The site on this ASCH domain-containing protein from Symbiodiniaceae posed a mixed chemical problem: an antibody Fv had to cover nonpolar side chains on helices and strands while accommodating charged groups and exposed backbone. All structures and binding outcomes here were computational estimates, and none was measured.

Target sequence: MASLEPAAARKVRIPYLDFAEDFIKVIQNGEKKATTRCPGPKDTDVTSDLEAIMVQGWALAVCQAKAFALLAFDRVETRKFADIDDGLAQIEGMTQGAELQSALLRFYPDVSPEDEVVVLHFHLLKTISE

Starting Fv: VH: EVQLQQSGPVLVKPGASVKISCKASGYFSNILGMHWVRQSNGKSLEWIGRIVLLLGTTSYKHNFKDKASLTVDKSSSTAYMELHSLTSEDSAVYYCARQLYDYWGQGTTLTVSS VL: QAVVTQESALTTSPGETVTLTCRSSTGAVTDDYLINWVQEKPDHLFTGLIAGFGYRLPGVPARFSGSLIGDKAALTITGAQTEDEAIYFCALYNLDPLVFGGGTKLTVL

Structure prediction before any mutation:
Amino acid sequence: MASLEPAAARKVRIPYLDFAEDFIKVIQNGEKKATTRCPGPKDTDVTSDLEAIMVQGWALAVCQAKAFALLAFDRVETRKFADIDDGLAQIEGMTQGAELQSALLRFYPDVSPEDEVVVLHFHLLKTISE
Amino acid sequence: EVQLQQSGPVLVKPGASVKISCKASGYFSNILGMHWVRQSNGKSLEWIGRIVLLLGTTSYKHNFKDKASLTVDKSSSTAYMELHSLTSEDSAVYYCARQLYDYWGQGTTLTVSS
Amino acid sequence: QAVVTQESALTTSPGETVTLTCRSSTGAVTDDYLINWVQEKPDHLFTGLIAGFGYRLPGVPARFSGSLIGDKAALTITGAQTEDEAIYFCALYNLDPLVFGGGTKLTVL
Repeated sequence: MASLEPAAARKVRIPYLDFAEDFIKVIQNGEKKATTRCPGPKDTDVTSDLEAIMVQGWALAVCQAKAFALLAFDRVETRKFADIDDGLAQIEGMTQGAELQSALLRFYPDVSPEDEVVVLHFHLLKTISE
Repeated sequence: EVQLQQSGPVLVKPGASVKISCKASGYFSNILGMHWVRQSNGKSLEWIGRIVLLLGTTSYKHNFKDKASLTVDKSSSTAYMELHSLTSEDSAVYYCARQLYDYWGQGTTLTVSS
Repeated sequence: QAVVTQESALTTSPGETVTLTCRSSTGAVTDDYLINWVQEKPDHLFTGLIAGFGYRLPGVPARFSGSLIGDKAALTITGAQTEDEAIYFCALYNLDPLVFGGGTKLTVL
């Protein structure tokens, strides 16, 4: 597992989470309160950020390398990809579980129904404008 | 709200091992990372290590690498720190604290006395 | 190994502004460091005040603020109150996973 120190420097690496532009407003409104990620062998950079987030308890939400919010993380859960349901989709700012599953397949095309996904539950600490 | 309840005070002889518990009330999923810190008689705080509850991964300050072992039991919502090969220099109050350091356990006093 | 240094003791009076500092032996503290401030009250009661540099944790009175002053991290109490008498620790992540300062005993007379 990756350490807390950044690979290129000894400074603490501030954990970031990338979001699509469509999620900026719903995160800033408090309507989107979770994000689902597929860690481990399928995405080593995501695994590194998740560990740092869990150690530190916060992350900058970014879109195209520009921060738009500071998030604090309240809890974490795991579930199988197949068990993603409408309830989780709604917490993520969508409507249906199938919609969330389709979005995840675009980022993780090799995910299978039995693979574990990580759901990070968060709340907005601060909006970052501009 | 998170509350962290630690096991009671311990008096042991040099060379012993001890296991200190830290039980979360409410939802254990509110604990992403558990840190362990000790406070010596001089009032200084010393970070020992941390465990990421979901992943089970640990990291220790170098001088505690062979002194402390961190584990978690998800079914009982309890984190543990085992301390080995105790000497009188290990006498301190030991704390668990979650990520952000906003909530701390009440402390466990360890006295190592010959 | 890095050493984090704080004033050992400071004395203030109710209503006054007091600033506690936190210095690293490895160099200047910058605004991209993770800097936490915690308060210890009697009977080992620890409470988080500031996380991540200047973020005031929920429930912490507005009189507490985190900042930089020169090359040091600072905790400022604007309008100190008698219940602020406590020991204050800073912690810096970037020096070893986490390094605490020696703590500042604040007396409010």

Residues were numbered sequentially along each chain, without an antibody numbering scheme. Each round modified the reference, the best design up to that point.

In round 1, light-chain Y55F and Y93W together gave stronger expected binding than the starting design. In CDR-L3, Y93 had packed on target V12, whereas the larger indole lay against target V55 and Q56. In CDR-L2, F55 kept the tyrosine's contact with target L125. Nonpolar coverage may have improved, although this round could not apportion the credit. Both replacements entered the reference.

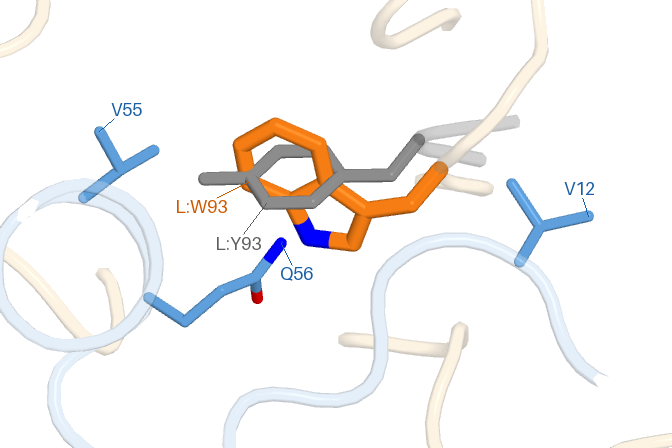
Light-chain Y93W beside target V12, V55 and Q56, with the old side chain gray, the new one orange and target residues blue. Dashes in these pictures mark polar contacts in a single prediction; only those that persist from model to model count as bonds in the text.

In round 2, heavy-chain H35Q was predicted to make the Fv a far looser partner. This CDR-H1 histidine had packed on target V55 and hydrogen-bonded to its backbone, but the variant had no reliable pose. Glutamine can also donate hydrogen bonds, so the ring's shape probably mattered.

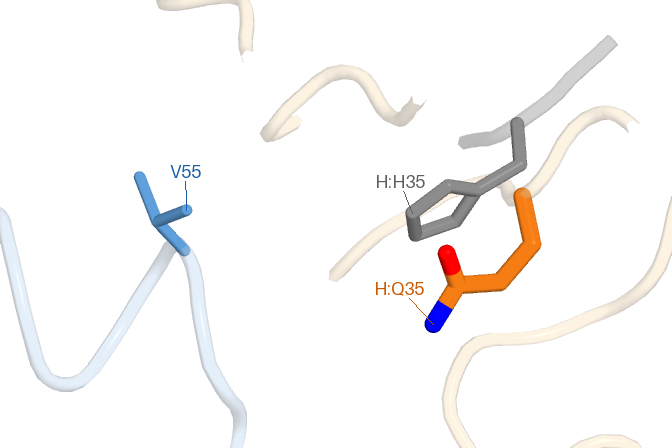
Heavy-chain H35Q beside target V55.

In round 3, the variant with heavy-chain Q99I and light-chain N94Q was modelled as binding much worse. Q99, in CDR-H3, had rested on target G57, and N94, in CDR-L3, had hydrogen-bonded to the backbone of target V12. The complex could not be placed with confidence. Either branching or added length could have spoiled a close fit.

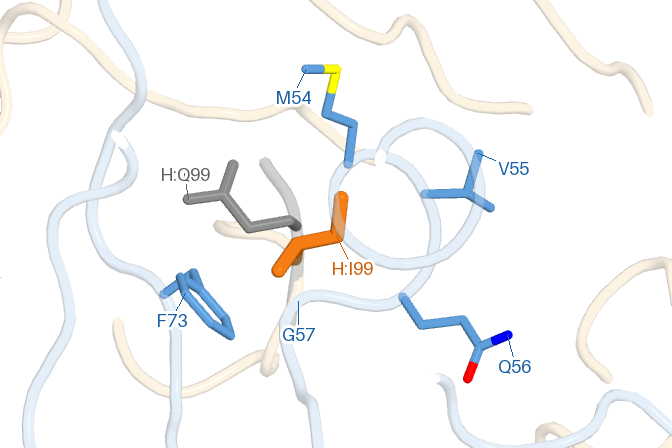
Heavy-chain Q99I beside target M54, V55, Q56, G57 and F73.

In round 4, heavy-chain H35V lowered the computed affinity sharply. No dependable pose emerged. Valine's side chain could not reproduce the hydrogen bond to target V55, which, taken with the glutamine result, suggested a need for both polarity and suitable geometry.

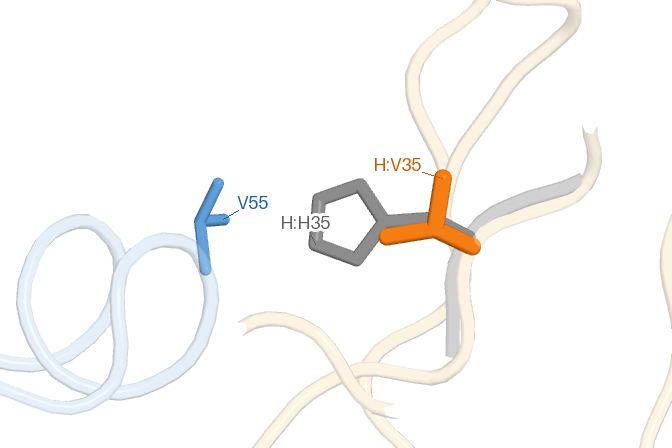
Heavy-chain H35V, laid onto the earlier design's pose, beside target V55.

In round 5, heavy-chain L55I gave a variant predicted to be a far worse binder. The CDR-H2 leucine had packed against target E51, which isoleucine only grazed, and neighbouring heavy-chain L54 lost target V118. Moving the branch nearer the backbone may have disturbed the loop's fit.

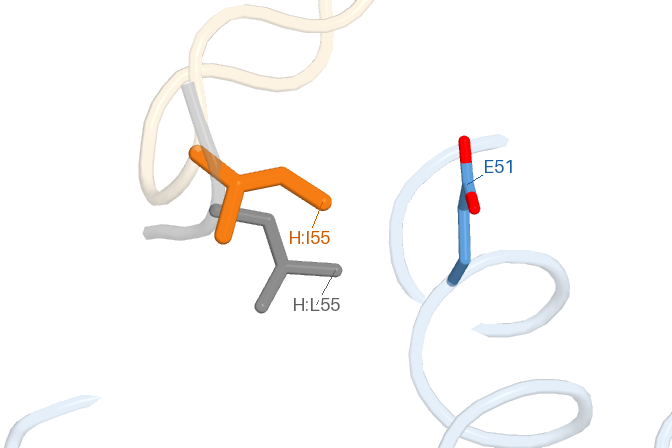
Heavy-chain L55I beside target E51.

In round 6, the modelled interaction gained strength with light-chain Y33D. The CDR-L1 tyrosine had packed on target I14 and W58, while aspartate made no persistent contact. Light-chain F53 now reached target I14, light-chain L34 regained target W58, and target L70 passed from light-chain F53 to F55. Removing the ring probably let its neighbours settle more favorably. The replacement was carried forward.

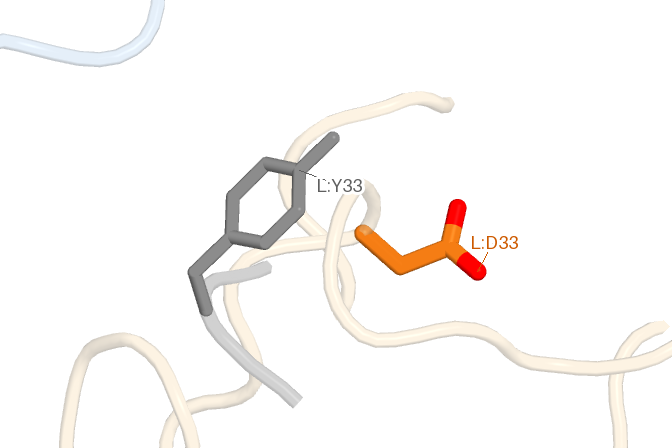
Light-chain Y33D, with the old binder laid onto the new pose and no target residue close enough to be drawn.

In round 7, the light-chain reversion F55Y gave much weaker expected binding than the reference. Phenylalanine had contacted target W58, L70 and L125, whereas tyrosine lay against target H123 and L125. The pose shifted, and the salt bridge between heavy-chain R50 and target E51 disappeared. A hydroxyl apparently suited this nonpolar patch poorly, supporting a contribution from F55 in round 1.

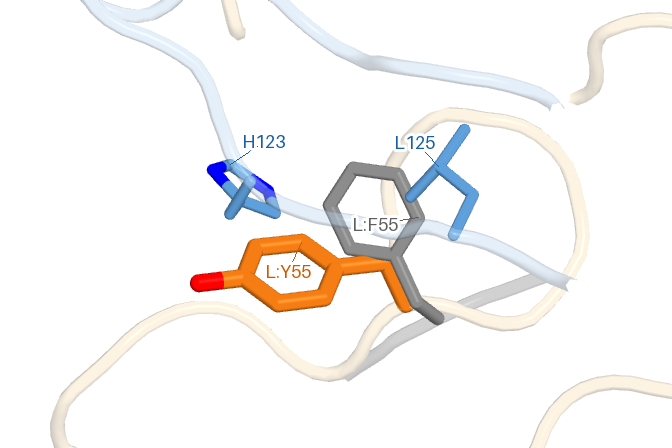
Light-chain F55Y beside target H123 and L125, with the old binder laid onto the new pose.

In round 8, light-chain L34I was predicted to loosen binding greatly. The CDR-L1 leucine had packed on target W58; isoleucine kept that contact and added target R13 and I14, while light-chain F53 lost target L60. The contacts did not readily explain so large a decline.

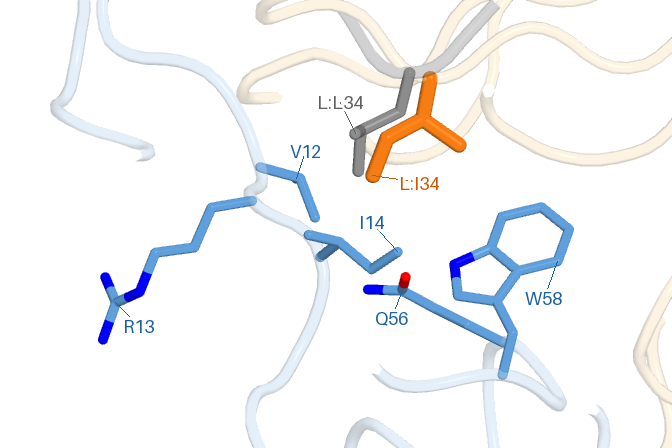
Light-chain L34I beside target V12, R13, I14, Q56 and W58.

In round 9, the combination of heavy-chain L54A and light-chain G52N bound far worse in the model. L54 had covered target M54 and V118, while G52, in CDR-L2, had lightly brushed target W58. The variant's placement was uncertain. Lost hydrophobic packing, crowding at the former glycine, or both could have been responsible.

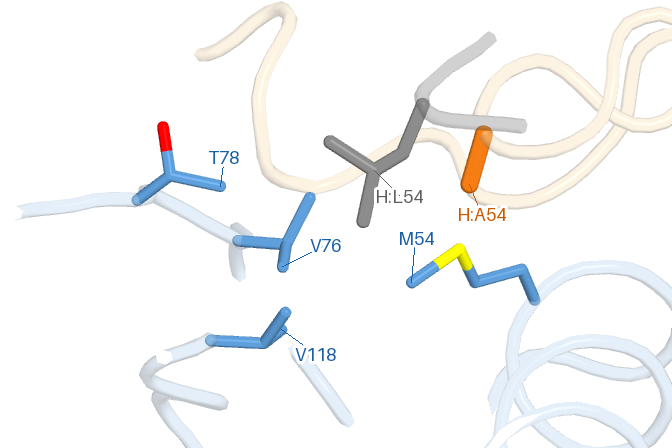
Heavy-chain L54A, laid onto the earlier design's pose, beside target M54, V76, T78 and V118.

In round 10, heavy-chain F28Y with I31G reduced the computed affinity steeply. Neither original CDR-H1 residue had touched the target consistently. Y28 packed on target R75 and G31 skimmed target V76, but the pose moved and heavy-chain L100 lost its backbone hydrogen bond to target Q56. One or both original residues may have supported the loop's conformation.

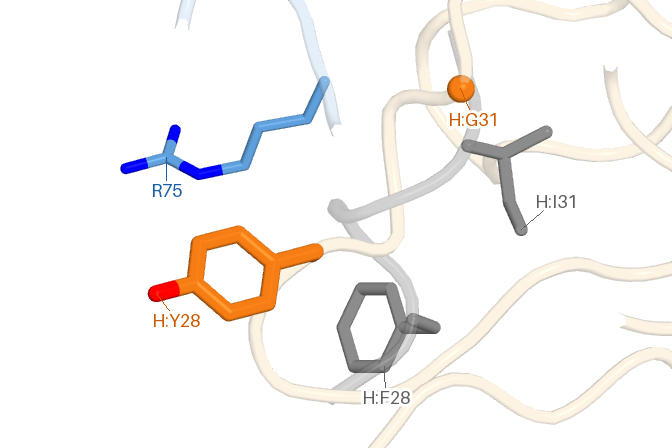
Heavy-chain F28Y and I31G with target R75, the old binder laid onto the new pose.

In round 11, heavy-chain L32A with light-chain F53M was predicted to yield a much poorer binder. L32, in CDR-H1, had packed on target M54 and R75, and F53, in CDR-L2, on target I14, W58 and L60. No credible pose was obtained. Shortening the leucine and exchanging the ring for a flexible chain could each have weakened nonpolar packing.

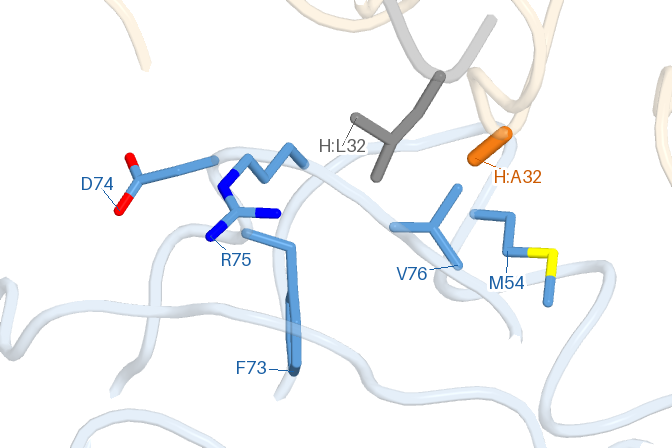
Heavy-chain L32A beside target M54, F73, D74, R75 and V76.

In round 12, the modelled interaction lost strength with light-chain N94D. In the current reference, asparagine had only grazed target R10 and V12; aspartate did likewise and also brushed target K11. No salt bridge formed with these basic neighbours, and light-chain F53 lost target I14, W58 and L60, a plausible source of the decline.

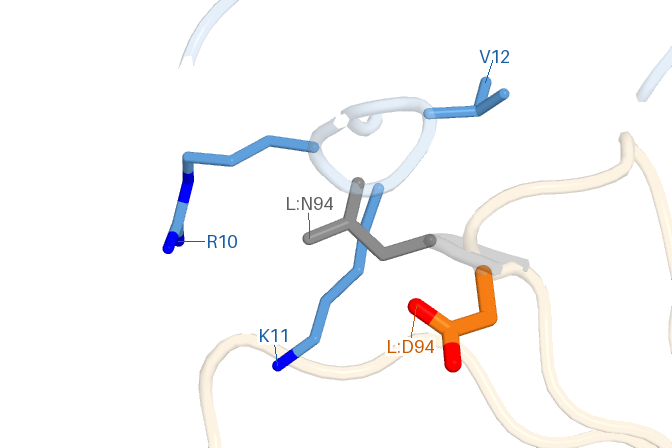
Light-chain N94D beside target R10, K11 and V12.

In round 13, expected binding for heavy-chain N30T with H35I was far below the reference. N30, in CDR-H1, had made only glancing contact with target D74 and R75. As with the other H35 replacements, no trustworthy pose resulted. Losing the histidine's hold on target V55 was the likelier cause, although N30T was not tested alone.

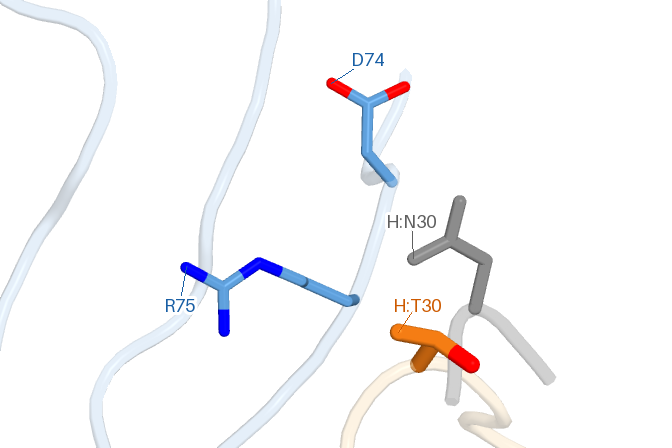
Heavy-chain N30T beside target D74 and R75.

In round 14, heavy-chain N30M with light-chain F55H was predicted to make the Fv a looser partner. Methionine, like asparagine, remained at the margin of target D74 and R75. H55 hydrogen-bonded to the backbone of target L125 and packed on L125 and K126, but gave up target W58 and L70 as the pose shifted. This fitted a preference for a nonpolar ring, without excluding an effect of N30M.

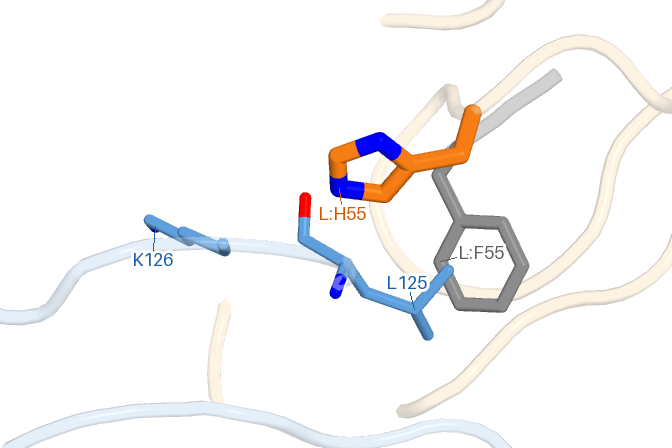
Light-chain F55H beside target L125 and K126, with the old binder laid onto the new pose.

In round 15, the variant carrying heavy-chain Q99N and light-chain F53E was computed to bind much worse. Q99 had rested on target Q56 and G57, and F53 on target I14, W58 and L60. The variant lacked a well-defined pose. A carboxylate probably suited that hydrophobic surface badly, though the shorter amide might also have contributed.

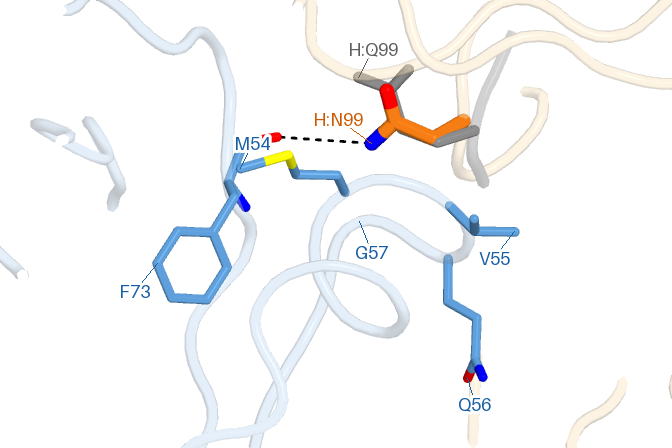
Heavy-chain Q99N beside target M54, V55, Q56, G57 and F73.

In round 16, predicted affinity fell markedly with heavy-chain N30A and L32A. A30 still skimmed target D74 and R75, while A32 kept target M54 but exchanged R75 for V76. The pose shifted, heavy-chain L100 lost its backbone bond to target Q56, and light-chain F53 and F55 left target W58. Leucine's bulk may have helped set the docking geometry, but L32A was never isolated.

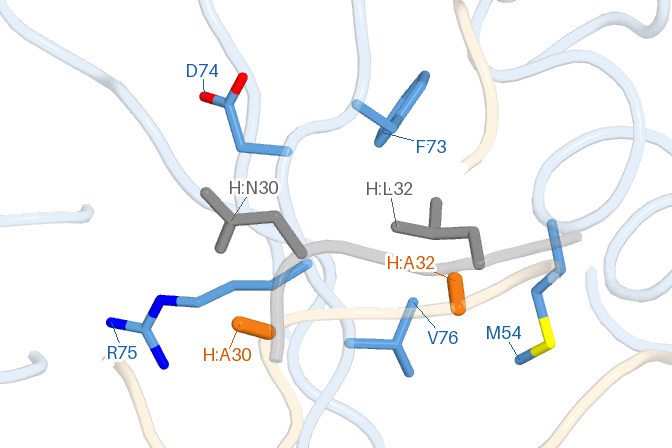
Heavy-chain L32A and N30A beside target M54, F73, D74, R75 and V76.

In round 17, heavy-chain L100W was predicted to produce a far weaker binder. The CDR-H3 leucine had packed on target G57 and W58 and formed a backbone hydrogen bond with target Q56. Tryptophan kept the packing, extended to target A72, F73 and D74, and bonded to the G57 backbone instead. Heavy-chain H35 and Q99 lost their packing on target V55 and G57, respectively, suggesting that the indole displaced its neighbours.

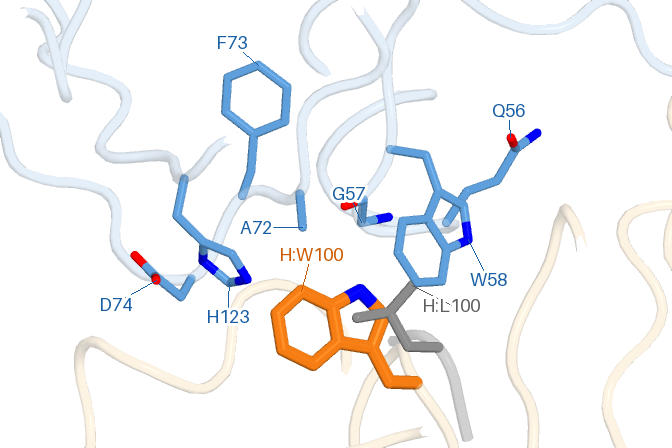
Heavy-chain L100W beside target Q56, G57, W58, A72, F73, D74 and H123.

The best design overall was the round 6 reference, carrying light-chain Y33D, Y55F and Y93W. Its predicted binding was far better than that of the starting Fv, with moderate confidence in the modelled interface.

Final Fv: VH: EVQLQQSGPVLVKPGASVKISCKASGYFSNILGMHWVRQSNGKSLEWIGRIVLLLGTTSYKHNFKDKASLTVDKSSSTAYMELHSLTSEDSAVYYCARQLYDYWGQGTTLTVSS VL: QAVVTQESALTTSPGETVTLTCRSSTGAVTDDDLINWVQEKPDHLFTGLIAGFGFRLPGVPARFSGSLIGDKAALTITGAQTEDEAIYFCALWNLDPLVFGGGTKLTVL

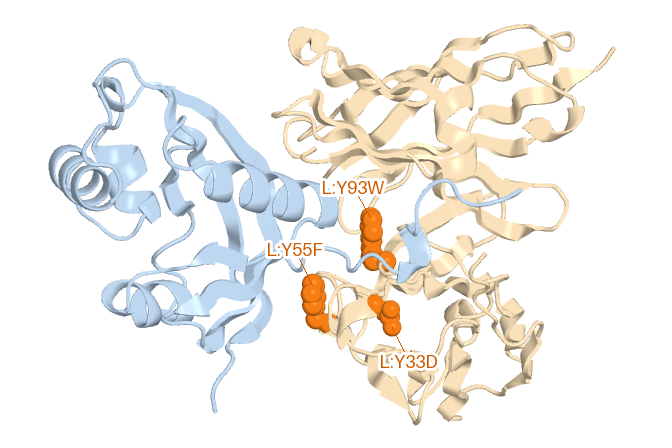
The whole final complex, with the target pale blue, the binder pale orange and side chains differing from the start as orange spheres.

The predictions favored a close fit along the target's M54 to W58 segment. This was held by heavy-chain H35 bonding to the V55 backbone, by backbone hydrogen bonds from heavy-chain G33 and L100, and by packing from heavy-chain Q99 and light-chain W93. Heavy-chain R50 and T57, never varied, supplied charged and polar partners for target E51, and heavy-chain L32 and L54 covered target M54. The target's hydrophobic surface of I14, W58, L60, L70 and L125 was best matched by phenylalanines at light-chain 53 and 55, with a small residue preferred to tyrosine at light-chain 33.

The predictions disfavored replacing heavy-chain H35, placing a polar ring at light-chain 55 or aspartate at light-chain 94, enlarging heavy-chain L100 to tryptophan, and exchanging leucine for isoleucine at heavy-chain 55 or light-chain 34. Evidence for heavy-chain L32, L54 and Q99 and light-chain F53 and W93 was less direct, because they were changed only in pairs. Added contacts at one position were often a poor trade for disturbing the fit elsewhere.